Swapping side chains on a nanobody against a HicA-like toxin

The target is the HicA-like toxin of a HicAB toxin-antitoxin system from Hyphomicrobiales, or possibly one domain of it. The site spans helical surface, neighbouring strands and the loops around them.

Target sequence: MNHHQRKILHAIFAHPVNANLEMKDVSAVFNGLGAETDVRTKNRVGVKLHGKETTLHLANHTLSRAEVIEVRKFLEACGVTVGAFPA

Starting binder, a 126-residue nanobody: QVQLQESGGGLVQAGGSLRLSCAASERTSFINTSGWFRQGPGKEREFAAAIRLSTGRTYYADSVKGRFTISRDNDKNTVYLQMNSLKPDDTAVYYCAALFFYSFSSGYRDIFDLYWGQGTQVTVSS

Predicted starting complex, target first:
């Protein structure tokens, strides 16, 4: 992952929830982690990473609190930590 | 701002070949897929081919499968479409696209963010 992608990863895990994350930021982090993504239906993105798969409900260009938490929970389930990618 | 520049279009006889190129103005970390769409006379724009930039995995519309080959050169921020065995029905404006979160397997075509080139004309004469 490059510096920009690592910065976004830290923002996904930030407390309080970062209100400035965009859909393209999620794509940048997934690309950096080697995730496979596929749009399944409107507002539903399938993602595979580290043998885990889920459907994320991503509807907004600027992510809502719920969308950030959904992305964070999937990354946690995949064993992704901010400590592995120092900013 | 991503800008896409197509080249390689032109007039060719049926059975002939053309190679299209699409150069991106910059490498962006959020684009995961690049590809080609086409719009024939009186038709809607349709998917032709795409490539996943990180893996090189390719996707083709049934109408071009076996005749068209998409490839990439990530160092040049460029994708290519090799079009062989061209038919009059392949006559169209070919648009390069750069995108993320796109479905090729479900038939769903709602795309969150998509960058288009200006298009290049391909004309296949009988």
């Amino acid at each position: 992952m490059n510096h920009h992608q690592r910065k976004i990863l830290h923002a996904i895990f930030a407390h309080p929830v970062n209100a400035n994350l965009e859909m393209k930021d999620v794509s940048a982090v997934f690309n950096g982690l080697g995730a496979e993504t596929d749009v399944r239906t409107k507002n539903r993105v399938g993602v595979k990473l580290h043998g885990k798969e889920t459907t994320l409900h991503l509807a907004n260009h600027t992510l809502s609190r719920a969308e950030v938490i959904e992305v964070r929970k999937f990354l946690e389930a995949c064993g992704v930590t901010v400590g592995a990618f120092p900013a | 701002q991503v800008q896409l520049q197509e080249s390689g279009g032109g007039l060719v006889q049926a059975g002939g070949s053309l190679r299209l190129s699409c150069a991106a103005s910059e490498r962006t970390s959020f684009i995961n897929t690049s590809g080609w769409f086409r719009q024939g006379p009186g038709k809607e724009r349709e998917f032709a081919a795409a490539i996943r930039l990180s893996t090189g995995r390719t996707y083709y519309a049934d109408s071009v499968k076996g005749r068209f080959t998409i490839s990439r050169d990530n160092d040049k921020n460029t994708v290519y479409l090799q079009m062989n065995s061209l038919k009059p029905d392949d006559t169209a404006v070919y648009y390069c696209a750069a995108l993320f979160f796109y479905s090729f397997s479900s038939g769903y075509r709602d795309i969150f963010d998509l960058y288009w080139g200006q298009g290049t004309q391909v004309t296949v004469s009988s």

Residues are numbered sequentially along each chain, with no antibody scheme. The structures and binding effects here are computed rather than measured, so they may be mistaken. Every swap is on the binder, and each design is compared with the baseline, meaning the best design so far. The first baseline is the starting nanobody, which has no reliable modelled position on the target.

The predicted consequence of F30N, in CDR1, is weakened binding. An aromatic ring gives way to a small polar amide, but neither version docks convincingly, so there are no contacts to explain the difference.

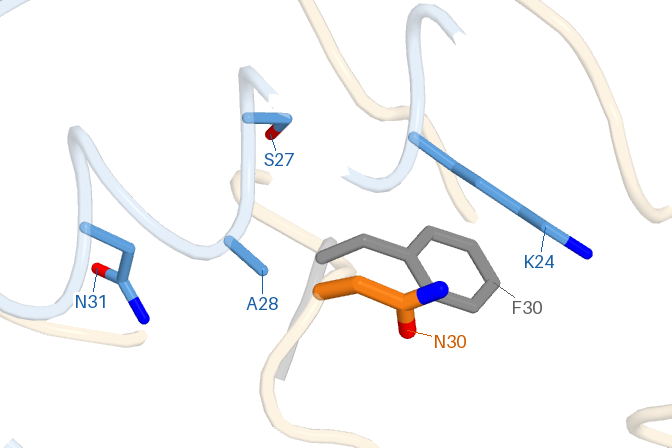
F30N with target K24, S27, A28 and N31, showing the old side chain in gray, the new one in orange and the target's residues in blue. Each close-up shows one of several predicted models, with close polar atoms joined by dashes; the description keeps to bonds found in a majority of the models.

If Y102D/S103D is tested, it is expected to come out behind the baseline. It puts two negative charges side by side in CDR3 and removes a ring. The placement stays uncertain, and neither swap can be singled out.

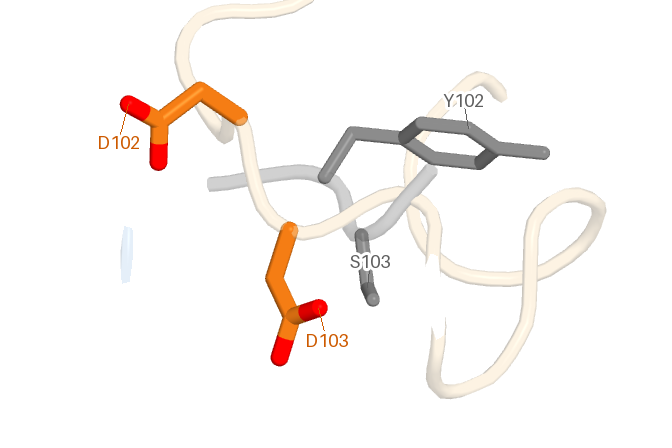
Y102D/S103D with the old binder overlaid, and no target residue near enough to draw.

Under the F101N/D113Y variant, interaction with the target is predicted to be disfavoured. CDR3 loses a ring at one position and trades an acid for a ring at another. Again there is no dependable complex to interpret, and the starting nanobody remains the baseline.

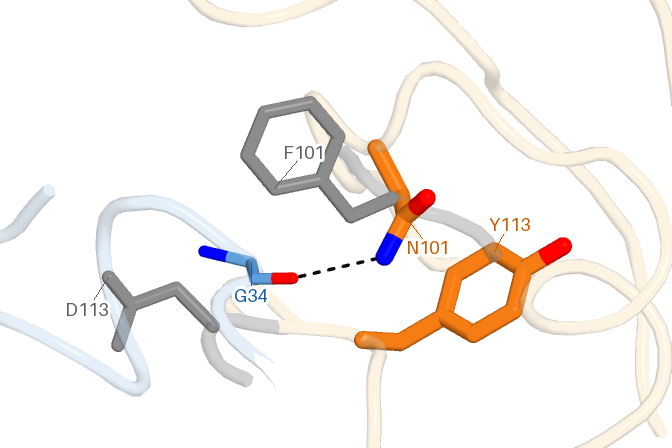
F101N/D113Y near target G34, with the old binder overlaid.

The predicted consequence of F104R, in CDR3, is greatly strengthened binding. The nanobody now takes up a defined position, yet R104 makes no lasting contact with the target, so its contacts do not explain the gain. Perhaps a charged side chain suits this spot better than a hydrophobic ring and lets the loop settle. F104R is carried forward.

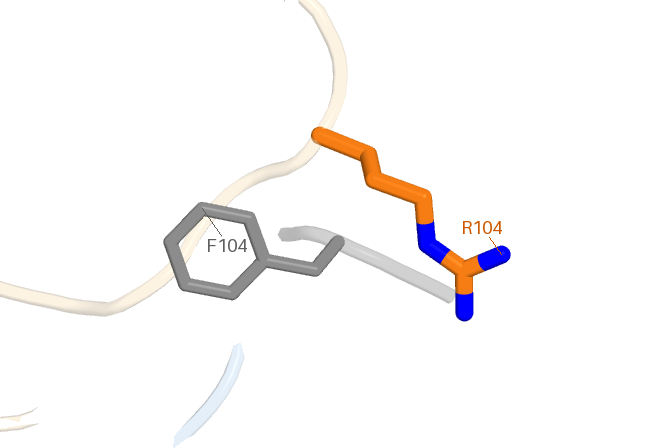
F104R, with no target residue near enough to draw.

If F30N/S54N is tested, it should come out far behind the new baseline in predicted binding. Binder F30 lies against target K24 and A28, and its backbone hydrogen bonds to target S27. Binder S54, in CDR2, has no consistent partner. With both swapped the defined docking disappears, and the lost ring is the more obvious suspect.

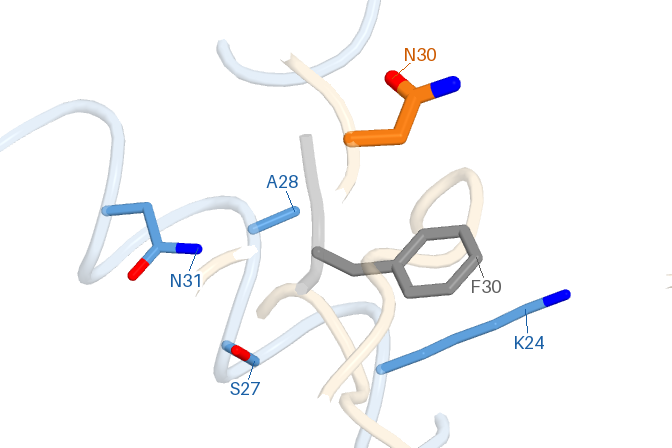
F30N from this pair, overlaid on the baseline complex with target K24, S27, A28 and N31.

Under the F30D/Y102K variant, interaction is predicted to be strongly disfavoured, and no reliable complex forms. An acid might seem a good partner for target K24, but it cannot cover the hydrocarbon part of a lysine as a ring can. Binder Y102 also has a role, hydrogen bonding backbone to backbone with target V39 on a strand. Either swap could be responsible.

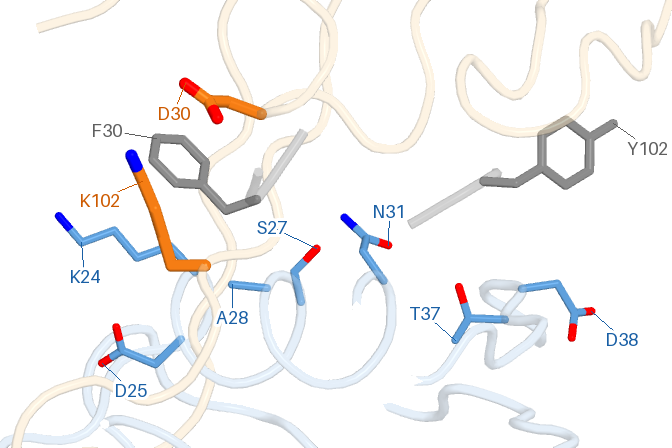
F30D/Y102K overlaid on the baseline complex with target K24, D25, S27, A28, N31, T37 and D38.

The predicted consequence of F30N alone, now on the F104R background, is greatly weakened binding. This one swap is enough to lose the docking. Asparagine has the same backbone groups to offer target S27, so the likely problem is the missing nonpolar bulk against the target helix. It also means S54N need not be at fault in the earlier pair.

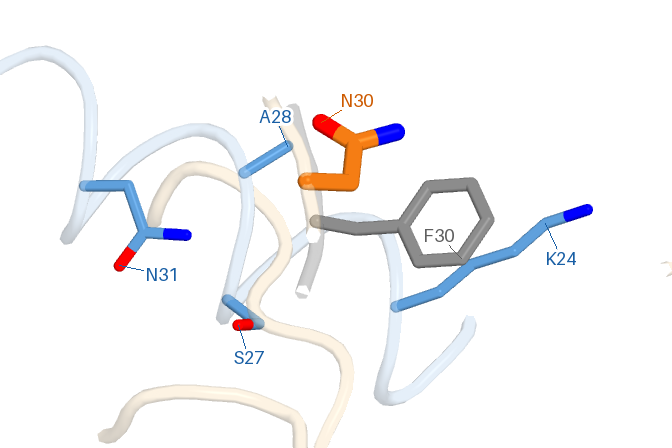
F30N overlaid on the baseline complex with target K24, S27, A28 and N31.

If T28L/I31F is tested, it is expected to land far behind the baseline. In CDR1, binder T28 has no regular target contact and I31 only grazes target N31. Both become larger hydrophobic residues, and the model no longer settles on a placement. Such sparse contacts say little about why.

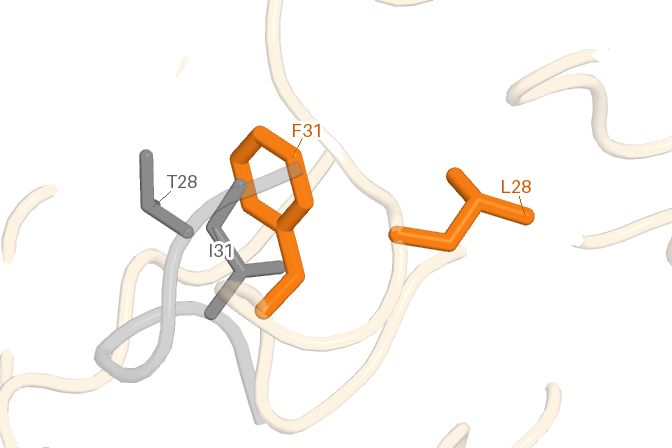
T28L/I31F overlaid on the baseline complex, with no target residue near enough to draw.

Under the F30N/I31F variant, interaction is predicted to be heavily disfavoured. In effect the ring moves one place along CDR1, from the position that covers target K24 and A28 to one that merely brushes target N31. The docking is lost, as with F30N alone, so the neighbouring ring offers no rescue.

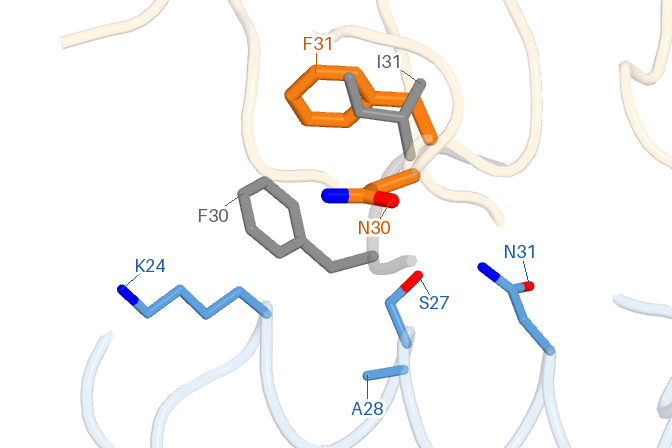
F30N/I31F overlaid on the baseline complex with target K24, S27, A28 and N31.

The predicted consequence of D110A/I111L, in CDR3, is much weaker binding. Binder I111 rests on target loop residues A59 and H61, while D110 just reaches H61. The variant has no trustworthy placement. Removing the charge or moving the side chain's branch point could each disturb the loop, and this pair cannot separate them.

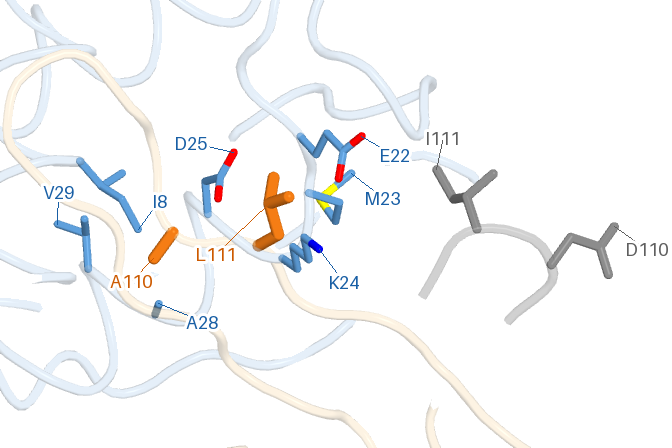
D110A/I111L overlaid on the baseline complex with target I8, E22, M23, K24, D25, A28 and V29.

If S29T is tested, it should fall far behind the baseline in predicted binding. The backbone of binder S29 hydrogen bonds to target N31, and with threonine the docking dissolves. Only a methyl group is added, which suggests that this part of CDR1 has little room or needs a backbone shape that a branched residue resists.

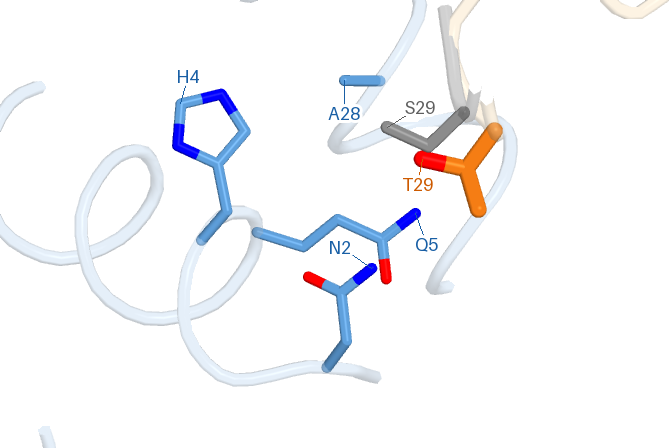
S29T overlaid on the baseline complex with target N2, H4, Q5 and A28.

Under the S54N/F100L variant, interaction is predicted to be favoured. Binder L100, in CDR3, does what F100 did, nestling against target M23, K24 and S27 with a backbone hydrogen bond to S27. Binder N54 gains a light touch on target N31. Elsewhere, binder F30 loses target A28, and binder F101 loses the target's own F30. Leucine seems large enough for this patch, but neither swap can claim the gain alone. Both join F104R in the baseline.

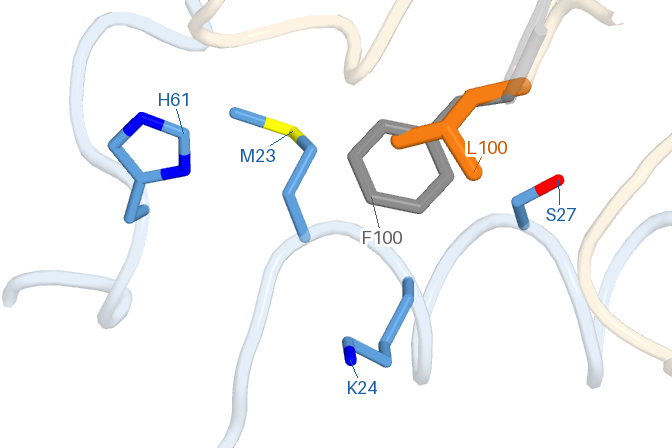
F100L from this pair, with target M23, K24, S27 and H61.

The predicted consequence of I31F/Y102W is sharply weakened binding. Binder W102 keeps the tyrosine's packing on target D38 and its backbone pairing with V39, and F31 gains a backbone hydrogen bond to target N31. Binder F30 even regains target A28, and binder D113 hydrogen bonds to target H61. The contacts look richer and do not account for the drop.

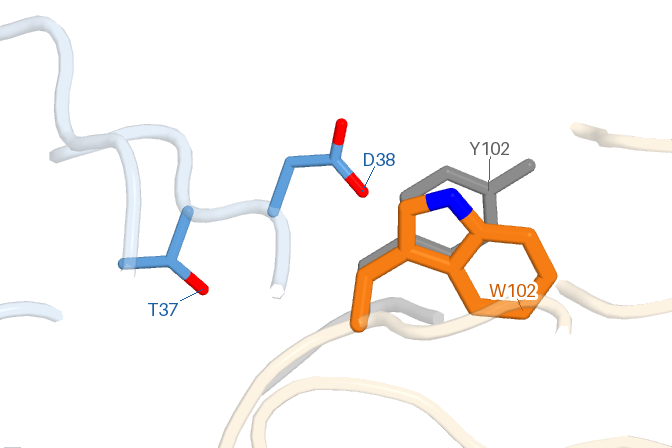
Y102W from this pair, with target T37 and D38.

If I31F is tested alone, it is also expected to come out far behind the baseline. The light touch on target N31 again becomes a backbone hydrogen bond, which needs no ring. The extra bulk may strain CDR1, though the contacts do not show it. This swap is costly without Y102W, so the tryptophan's own effect remains unknown.

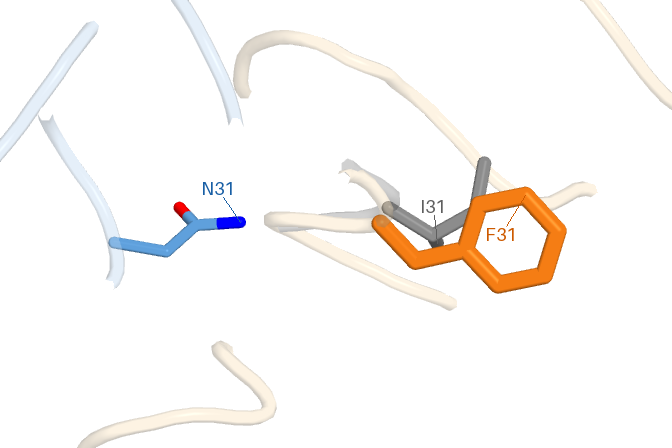
I31F with target N31.

Under the F30N/N32G variant, interaction is predicted to be strongly disfavoured. The swaps remove the ring on target K24 and the asparagine that hydrogen bonds to target N31, and no dependable complex remains. Since F30N has done this by itself, the pair says little about glycine.

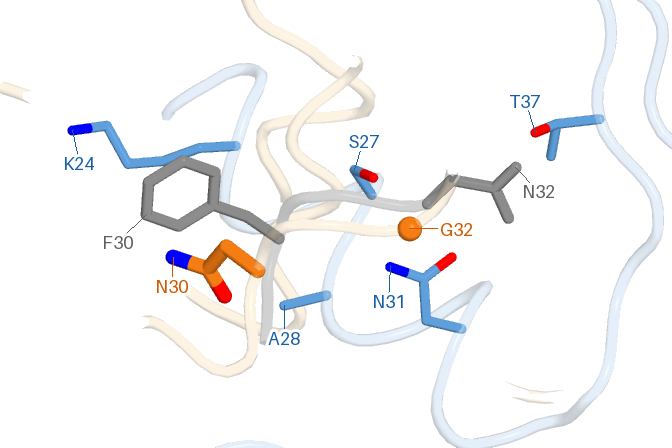
F30N/N32G overlaid on the baseline complex with target K24, S27, A28, N31 and T37.

The predicted consequence of N32G alone is strengthened binding. Binder position 32 gives up its hydrogen bond to target N31 and now only skims it. Glycine may relieve crowding or let CDR1 bend more comfortably, a benefit presumably masked when F30 is also lost. N32G is carried forward.

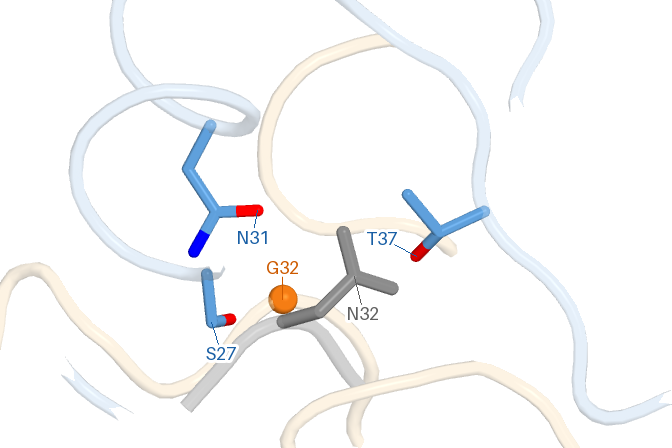
N32G with target S27, N31 and T37.

If F30S is tested, it should trail the baseline by a wide margin in predicted binding. Binder S30 still meets target K24 and keeps the backbone hydrogen bond to S27, but the nanobody shifts. In CDR2, R52 loses its packing on target E36 and its hydrogen bond to the T37 backbone, and N54 loses its bond to the target A35 backbone. The ring at 30 seems to help position the whole binder.

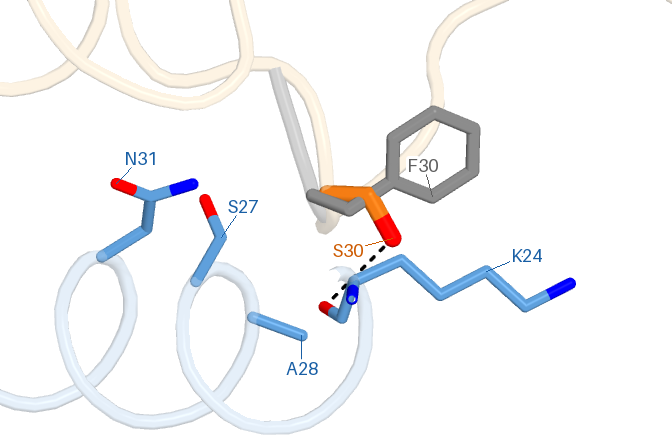
F30S with target K24, S27, A28 and N31.

The best design overall carries N32G/S54N/F100L/F104R. It has a confidently modelled interface and is predicted to bind far better than the start.

Final sequence: QVQLQESGGGLVQAGGSLRLSCAASERTSFIGTSGWFRQGPGKEREFAAAIRLNTGRTYYADSVKGRFTISRDNDKNTVYLQMNSLKPDDTAVYYCAALLFYSRSSGYRDIFDLYWGQGTQVTVSS

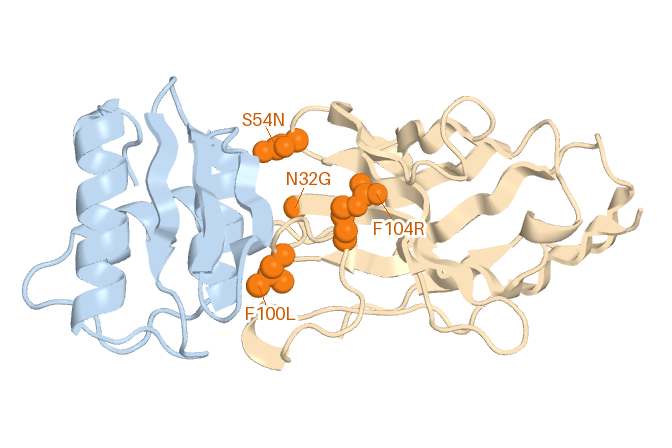
The whole final complex, with the target in pale blue, the binder in pale orange and the changed side chains as orange spheres.

The predictions favour a binder that covers the target helix at M23, K24 and S27 with nonpolar side chains. Binder F30 and L100 do this, each with a backbone hydrogen bond to S27, while F101 bridges from the helix to target T37 and V45. The CDR1 backbone at S29 and I31 bonds to target N31, and the modelled preference there is for compact residues, with serine at 29, isoleucine at 31 and glycine at 32.

On the strand side, the model pairs the backbone of binder Y102 with target T37 and V39, and sets S103, Y108 and F112 against V39, with I111 on target A59. CDR2 supplies polar partners: R57 forms a salt bridge with target E36, while R52 and N54 bond to the target backbone. Binder R109 sits close to target K42 despite their like charges. None of these side chains is tested in isolation, so their requirements are less certain.

The predictions also favour arginine over phenylalanine at binder position 104, although it has no steady partner. They argue against small polar residues at 30, threonine at 29 and phenylalanine at 31, even when a swap appears to add a hydrogen bond.